# Mutants of an antibody Fv directed at a VapC family toxin

The target was a bacterial VapC family toxin from a type II toxin-antitoxin system: MGRVYQVTAYLADTHVLIWALDGSDELSEQHTAILNSDALIFVSIASLWEIAIKTALGKLEAPPRLNEKIESAGFSILPIELAHIEALKDLPQHHRDPFDRLLIAQAKTVGLTILTADRQLKRYTVDIA

The starting binder was an antibody Fv: VH: QVQLQESGPGLVKPSETLSLTCTVSGFITRAIELHWVRQAPGKGLEWLGVIWNPESTSYNTPFTSRLTISVDTSKNQFSLKLSSVTAADTAVYYCARDGEWALYHWGQGTLVTVSS VL: EIVLTQSPDFQSVTPKEKVTITCRASQSVGKYLHWYQQKPDQSPKLLIKHASRLISGIPSRFSGSGSGTDFTLTINSLEAEDAATYYCQQDESAINTFGQGTKLEIK

Folding the sequences together gives this model.
């Protein structure tokens, strides 16, 4: 028993978070397996911000007590740090959505693999699952 | 399609523990809400509690001392134990899972009778 | 505890009529109120989520409205198959509650 297991840490994008909380069939088999594992899964404040804005605009549905549900599910909330904001300046302009861009910047800065169904994220130098 | 099926004894003696299991045909992942609801004969629906995998629960206030809900993701099952039962606990017991941000998925229900 | 009070408890109705069922919460639940239909010897079936969002596959004659403490389920042009008991439910609180139910029968 001298082995140390390295656990990949993930950052769920906003859609994967919503699908996980809803138990949606939109989750891929790969995402379902990761969500059912002991993996460390982060949720960015940027996703919570996006949900709040889009819910207020009627463009997204979310459950009540979202923060409580996230913590109860064992996800870790990733705060936004100045380094994350600075990394935005160097991102290529492949995406216009400011929430997606911040998620990418955070994942690159922290060294996280993004859980996403968005194939366009492969255009960045960031790990995708 | 998600399907839920309750199982367990249909008859329980007073003062004993009522124990039920719900088998979910889909995956149980982190964050999925798993609920128990009951309905006494001729009465309305009564929410009992919820569990999030792995260990978060919320129980209806009258049941906090008697109710335990647990989940076994490896078996795609979650269970209910209700201790110290009386005739008042005779009901149809439903398991339910969230979907569409509400209780979308329901089992067919199982009647549990508490009688000597 | 958030108490949900439905009205009426029972109503006998004629096909094609408009039916209105109300649900009043003892404190605000925002839009986190849902409506279920239960036919005899069947499990409850979700009709409407978040006060007014019709679930896919539910006939458009069903609609919901309201927010805060006062909510309404409406059936426009009742059909015989709509004879059932209807429940409102809130999940604004971690402790969910159901209304006492409204039974609709066909004359």
């Amino acid at each position: 028993m001298g082995r140390v297991y390295q656990v990949t840490a993930y950052l769920a994008d906003t859609h994967v978070l919503i699908w996980a909380l809803d138990g949606s069939d939109e989750l891929s088999e790969q995402h379902t397996a990761i969500l059912n594992s002991d993996a460390l899964i982060f949720v960015s404040i940027a996703s919570l911000w996006e949900i709040a804005i889009k819910t207020a605009l009627g463009k997204l549905e979310a459950p009540p007590r979202l923060n409580e549900k996230i913590e109860s599910a064992g996800f870790s909330i990733l705060p936004i740090e100045l380094a994350h904001i600075e990394a935005l300046k160097d991102l290529p302009q492949h995406h216009r959505d400011p929430f997606d861009r911040l998620l990418i910047a955070q994942a690159k800065t922290v060294g996280l693999t993004i859980l996403t169904a968005d194939r366009q994220l492969k255009r960045y130098t960031v790990d995708i699952a | 399609q998600v399907q839920l099926q309750e199982s367990g004894p249909g008859l329980v003696k007073p003062s004993e523990t009522l124990s039920l299991t719900c088998t979910v045909s889909g995956f149980i992942t982190r964050a999925i809400e798993l609920h128990w609801v009951r309905q006494a004969p001729g009465k309305g629906l009564e929410w009992l509690g919820v569990i999030w995998n792995p260990e978060s629960t919320s129980y209806n206030t009258p049941f906090t001392s008697r109710l335990t809900i647990s989940v076994d993701t490896s078996k795609n099952q979650f269970s209910l134990k209700l201790s110290s039962v009386t005739a008042a606990d005779t009901a149809v017991y439903y398991c339910a899972r969230d979907g569409e941000w509400a209780l979308y998925h329901w089992g067919q229900g199982t009647l549990v009778t508490v009688s000597s | 505890e958030i108490v949900l009070t439905q009205s009426p408890d029972f109503q006998s109705v004629t096909p094609k009529e408009k039916v209105t069922i109300t649900c009043r919460a003892s404190q605000s639940v925002g839009k986190y109120l849902h409506w279920y239909q239960q036919k005899p010897d069947q499990s409850p079936k979700l009709l409407i989520k978040h006060a007014s969002r019709l679930i896919s596959g539910i006939p458009s004659r069903f609609s919901g409205s309201g927010s805060g403490t006062d909510f309404t389920l409406t059936i426009n042009s009742l059909e015989a198959e709509d004879a059932a008991t209807y429940y409102c439910q809130q999940d604004e609180s971690a402790i969910n509650t159901f209304g006492q139910g409204t039974k609709l029968e066909i004359k």

Binder residues carry the prefix H: (heavy chain) or L: (light chain), and target residues have none. Numbering is sequential along each chain and follows no antibody scheme.

The site drew on two stretches of the toxin. One ran from I18 to I41 and included the acidic helical residue D22. The other ran from E61 to F75, with a loop bearing P63, P64 and R65, followed by a helix presenting E68, K69 and S72. All structures and binding outcomes were computed, and none was tested experimentally. Each mutant was built on and compared with the best design up to that point, termed the template.

## Heavy-chain loops facing E68 and D22

The predicted effect of H:S58->H, relative to the starting design, was to improve binding. The serine, in CDR-H2, had made no stable contact, whereas histidine hydrogen-bonded to E68, probably because its longer side chain brought a donor within reach of the carboxylate. Elsewhere, H:W52 came against E68, H:I28 met L27, and H:S56 formed a hydrogen bond to S72. This mutant became the template.

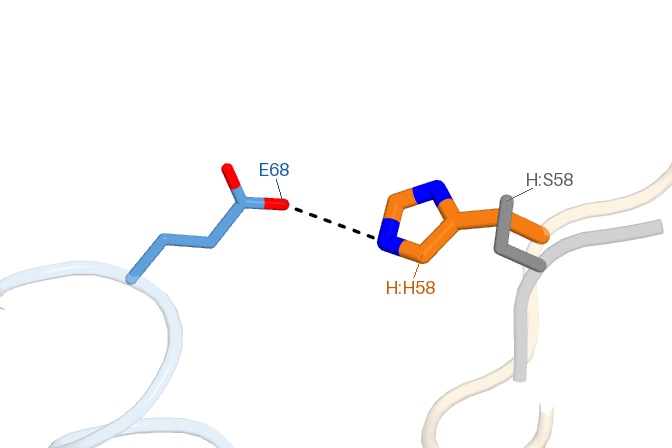
H:S58->H is shown beside E68, with the old side chain in gray, the new one in orange and the target in blue. Here and below, any dashes link polar atoms that lie close in one sampled model; the text goes by what most predictions agree on, which may be fewer bonds.

With H:D98->I and H:E100->H applied, modelled binding was enhanced. In CDR-H3, H:D98 had held a negative charge close to D22, and isoleucine replaced that pairing with a packing contact. Residue H:100 bonded to D22 through its backbone both before and after. Removing acids near a target carboxylate plausibly relieved repulsion, although this mutant did not separate the two contributions. Both mutations were carried forward.

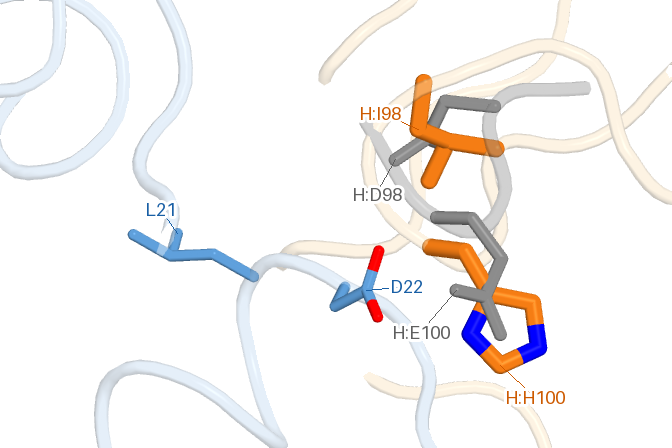
H:D98->I and H:E100->H are shown with target residues L21 and D22.

## H:W52 and the helix bearing E68 and S72

Applied to the template, H:W52->L with H:H100->E was computed to be binding-neutral. The CDR-H2 tryptophan had covered E68, K69 and S72, while the smaller leucine reached only E68 and S72. Glutamate at H:100 kept the backbone bond to D22. The hydrogen bond from H:S56 to S72 and the salt bridge from L:K49 to E61 disappeared, and L:H50 gained a hydrogen bond to E61. The template was retained.

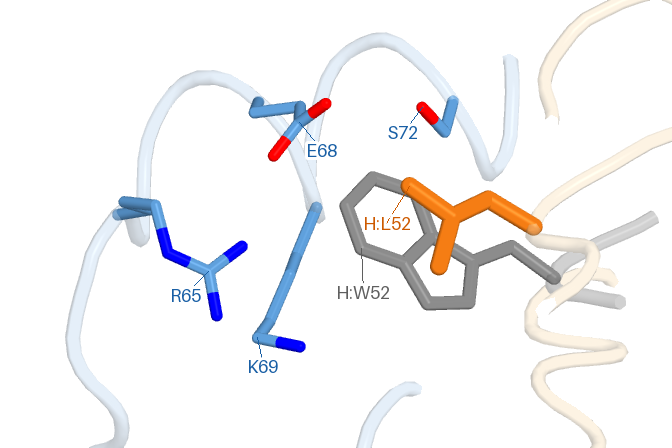
H:W52->L is shown with target residues R65, E68, K69 and S72.

For H:W52->L with H:I98->V, the prediction was flat binding. Leucine again gave up K69, and H:S56 again released S72. Valine, one carbon shorter than isoleucine, only grazed D22, which suggested that close packing at H:98 mattered less than the absence of a negative charge. Neither mutation was adopted.

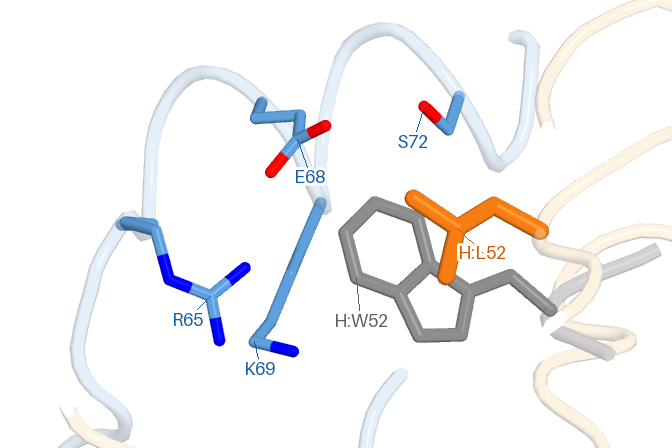
H:W52->L, from the mutant also carrying H:I98->V, is drawn near target residues E68, K69 and S72.

Made alone, H:W52->L had no appreciable consequence for predicted complex formation. The same contacts with K69 and S72 were lost, so the broad indole ring appeared dispensable here. The result also implied that the accompanying mutations in the two preceding mutants had little effect of their own. By inference, the earlier CDR-H3 gain owed more to H:98 than to H:100. The template stayed as it was.

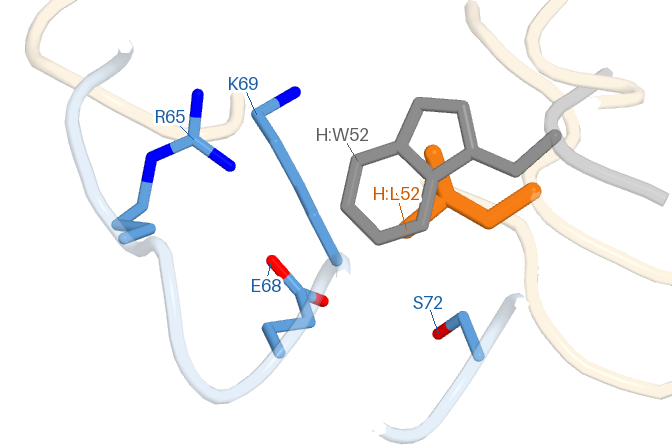
The single mutation H:W52->L is drawn against target residues R65, E68, K69 and S72.

As far as modelled binding went, the combination of H:W52->L, H:H100->E and L:R53->S was neutral. The mutated heavy-chain residues made the same contacts as before, and H:S56 once more lost S72. In CDR-L2, L:R53 had lain against E61 and formed a salt bridge with it, whereas serine offered a hydrogen bond. A neutral donor may have sufficed because the framework residue L:K49 still paired with E61. These mutations were not kept.

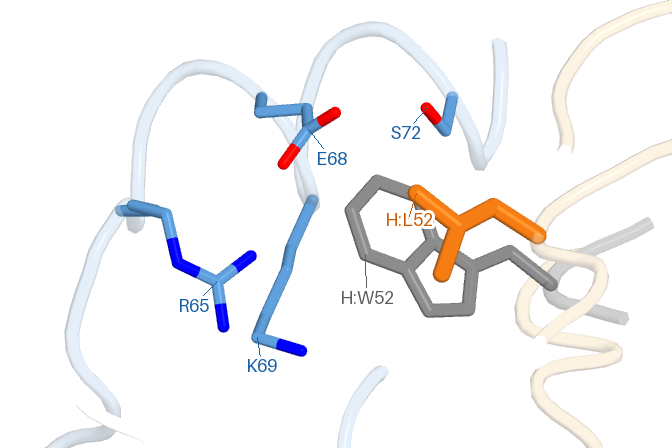
H:W52->L, from the triple mutant, is shown beside target residues E68, K69 and S72.

## CDR-H1, CDR-H2 and the contact with P63 and P64

What H:I28->N, H:E33->K and L:Y32->W together did to predicted binding was to reduce it sharply. In the template, the H:I28 backbone had bonded to N36, H:E33 had formed a salt bridge with K69, and L:Y32 had rested on P63 and P64. The mutant could not be placed reliably on the target, so its contacts were unknown. Charge reversal opposite K69 was a plausible cause, but a polar residue at H:28 or a bulkier ring at L:32 could also have contributed. The mutant was set aside.

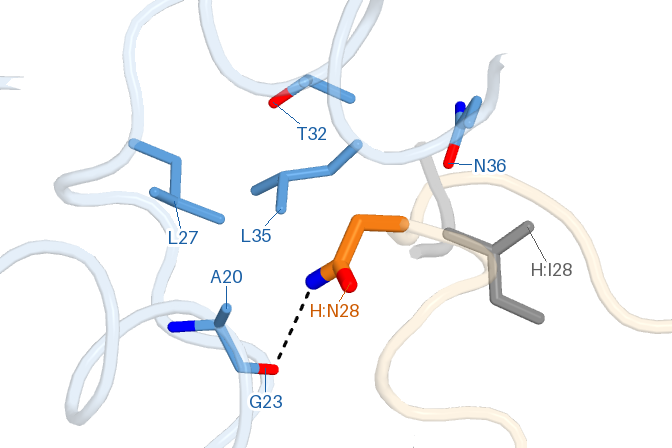
H:I28->N is shown with target residues including L27, T32, L35 and N36.

With H:N53->D and L:Y32->N in place, binding was expected to be reduced. H:N53 had hydrogen-bonded to the S72 backbone, and aspartate still bonded to S72 and also packed against it, although H:S56 lost its own bond there. In CDR-L1, asparagine touched P64 but no longer P63. Aromatic rings stack well on proline, so losing the tyrosine may have been costly, as may adding an acid near the helix bearing E68. The two effects were not separated, and the template was kept.

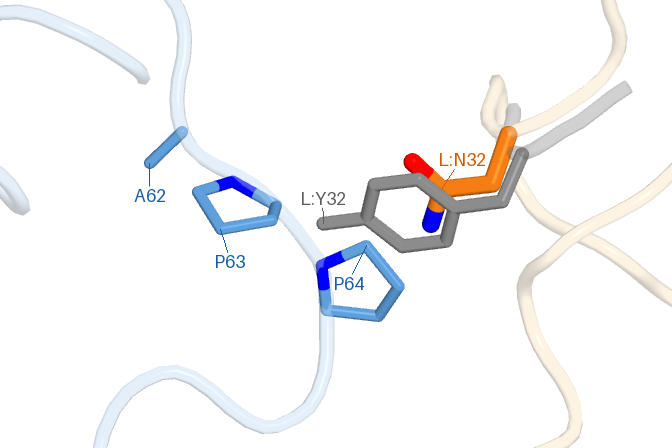
L:Y32->N is shown with target residues A62, P63 and P64.

Introduced into the template, H:S56->T neither favored nor disfavored computed binding. Threonine retained a hydroxyl group and the hydrogen bond to S72, and its extra methyl group found no new partner. Serine was left in place.

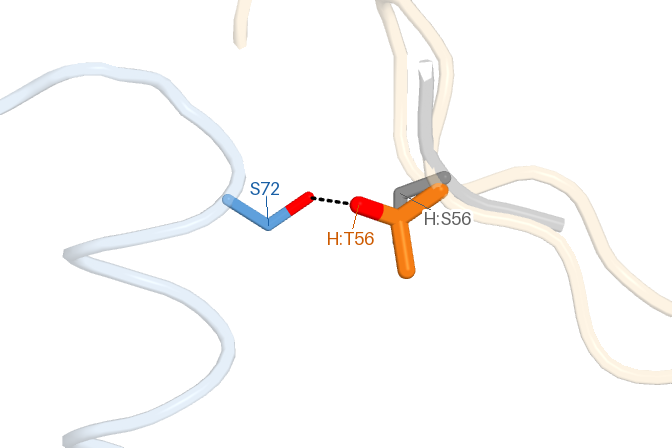
H:S56->T is drawn next to target residue S72.

The call for H:W52->L, H:N53->S and H:S56->N together was that predicted binding went up. Leucine packed against E68 alone, relinquishing K69 and S72, and serine at H:53 lay against S72 instead of bonding to its backbone. Asparagine at H:56 kept the hydrogen bond to S72 and added one to E68. Its longer amide side chain could thus span residues a helical turn apart, perhaps helped by smaller neighbors. Because H:W52->L had been neutral alone, the gain probably required one or both of its partners. All three mutations entered the template.

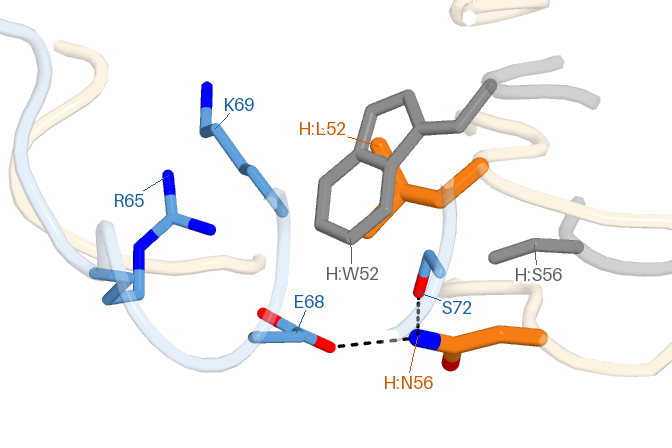
H:W52->L and H:S56->N are shown with target residues R65, E68, K69 and S72.

## CDR-L3 and the loop bearing R65

For L:D91->T, the computed consequence for complex formation was essentially nil. The aspartate had packed against P64 and bonded to R65 through its own backbone. Threonine lost the packing but preserved the bond, consistent with a position that acted mainly through its main chain. The mutation was not carried forward.

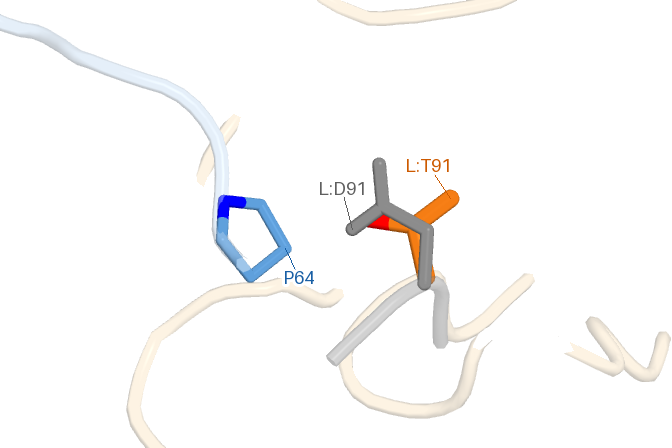
L:D91->T is shown beside target residue P64.

## CDR-H1 and CDR-H3 along the stretch from I18 to I41

In terms of predicted binding, the set of H:R30->F, H:W101->K and L:R53->N was detrimental. H:R30 had hydrogen-bonded to the backbone of L35, S37, A39 and G74 while packing among L35, I41, A73 and F75. Phenylalanine touched A20, L27, T32, L35, N36 and F75, but its ring could donate no such bonds. H:W101 had spread over I18, L21, D22, E61, A62 and P63 and bonded to the E61 backbone, whereas lysine kept only the packing on E61 and the main-chain bond to D22.

Asparagine at L:53 exchanged the salt bridge and packing with E61 for a hydrogen bond, much as serine had done without evident cost. The heavy-chain mutations were therefore the likelier causes, although neither was tested alone. The template was unchanged.

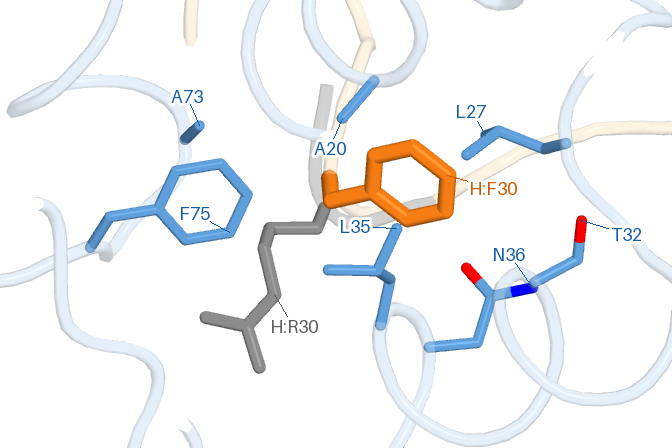
H:R30->F is shown with target residues A20, L27, T32, L35, N36, A73 and F75.

Relative to the template, H:F27->Q, H:S53->M and H:G99->R did essentially nothing to modelled binding. H:F27 had only brushed N36, and glutamine settled against T32. Methionine at H:53 replaced packing on S72 with a bond from its own backbone, and H:L52 gained both kinds of contact with S72. Where H:G99 had scarcely reached D22, arginine packed against D22 and S24, forming a salt bridge with the former and a hydrogen bond with the latter.

However, H:R30 lost its bonds to the S37 and A39 backbone, and a main-chain bond to N36 shifted from H:T29 to H:R30. Gains and losses may have cancelled, and the mutant was not adopted.

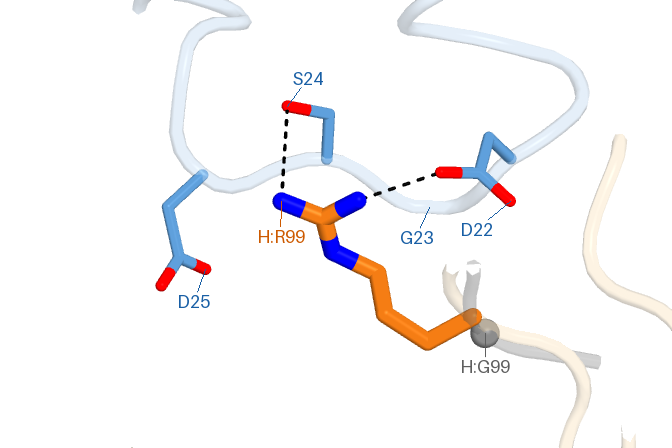
H:G99->R is shown with target residues D22, G23, S24 and D25.

With H:I28->V applied, binding was predicted to be maintained. Isoleucine had packed against L27 and T32, while the shorter valine made only glancing contact with L27, L35 and N36. That packing apparently contributed little, and the template kept its isoleucine.

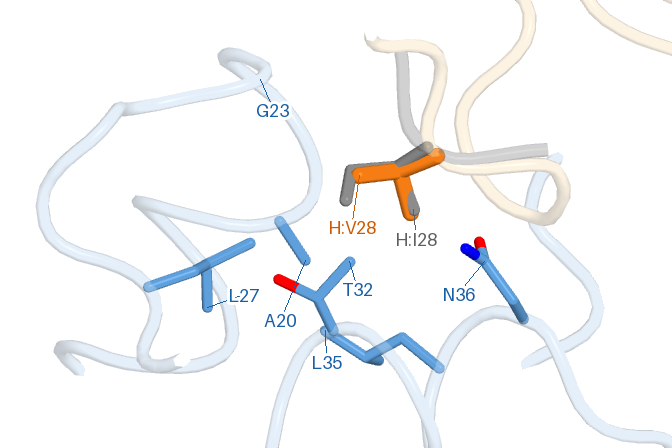
H:I28->V is drawn with target residues including L27, T32, L35 and N36.

## The whole interface

The best design overall had this sequence: VH: QVQLQESGPGLVKPSETLSLTCTVSGFITRAIELHWVRQAPGKGLEWLGVILSPENTHYNTPFTSRLTISVDTSKNQFSLKLSSVTAADTAVYYCARIGHWALYHWGQGTLVTVSS VL: EIVLTQSPDFQSVTPKEKVTITCRASQSVGKYLHWYQQKPDQSPKLLIKHASRLISGIPSRFSGSGSGTDFTLTINSLEAEDAATYYCQQDESAINTFGQGTKLEIK

It carried H:W52->L, H:N53->S, H:S56->N, H:S58->H, H:D98->I and H:E100->H, with an unaltered light chain. Its predicted binding was far better than that of the starting design, and its interface was modelled with confidence.

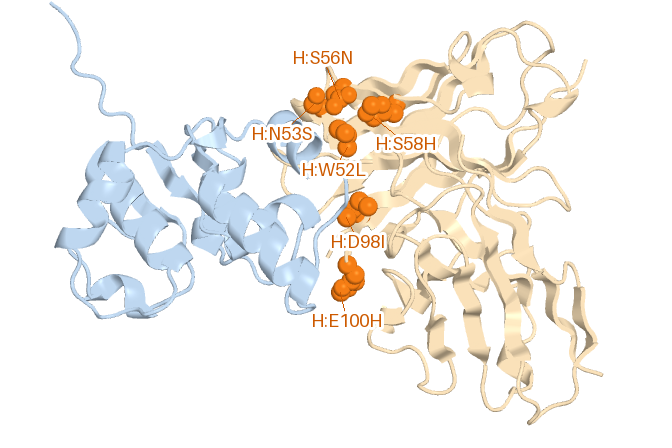
The final complex is shown with the target in pale blue, the binder in pale orange and the side chains that differ from the start as orange spheres.

The predictions favored hydrogen-bond donors long enough to reach E68, namely histidine at H:58 and asparagine at H:56, the latter together with leucine at H:52 and serine at H:53. Beside D22, they favored an uncharged aliphatic residue at H:98. The interface also appeared to rest on arginine at H:30 for the target backbone, tryptophan at H:101 for the surface between I18 and P63, an acid at H:33 for K69, and tyrosine at L:32 for the prolines. Evidence for these four positions came only from their contacts and from combined mutants.

Side-chain identity mattered less at H:100 and L:91, which bonded through the backbone, and smaller residues were tolerated at H:52 and L:53. The predictions argued against like charges opposite D22 or K69, against stripping the aromatic rings from around P63, and against giving up the hydrogen bonds of H:R30 in exchange for contacts elsewhere.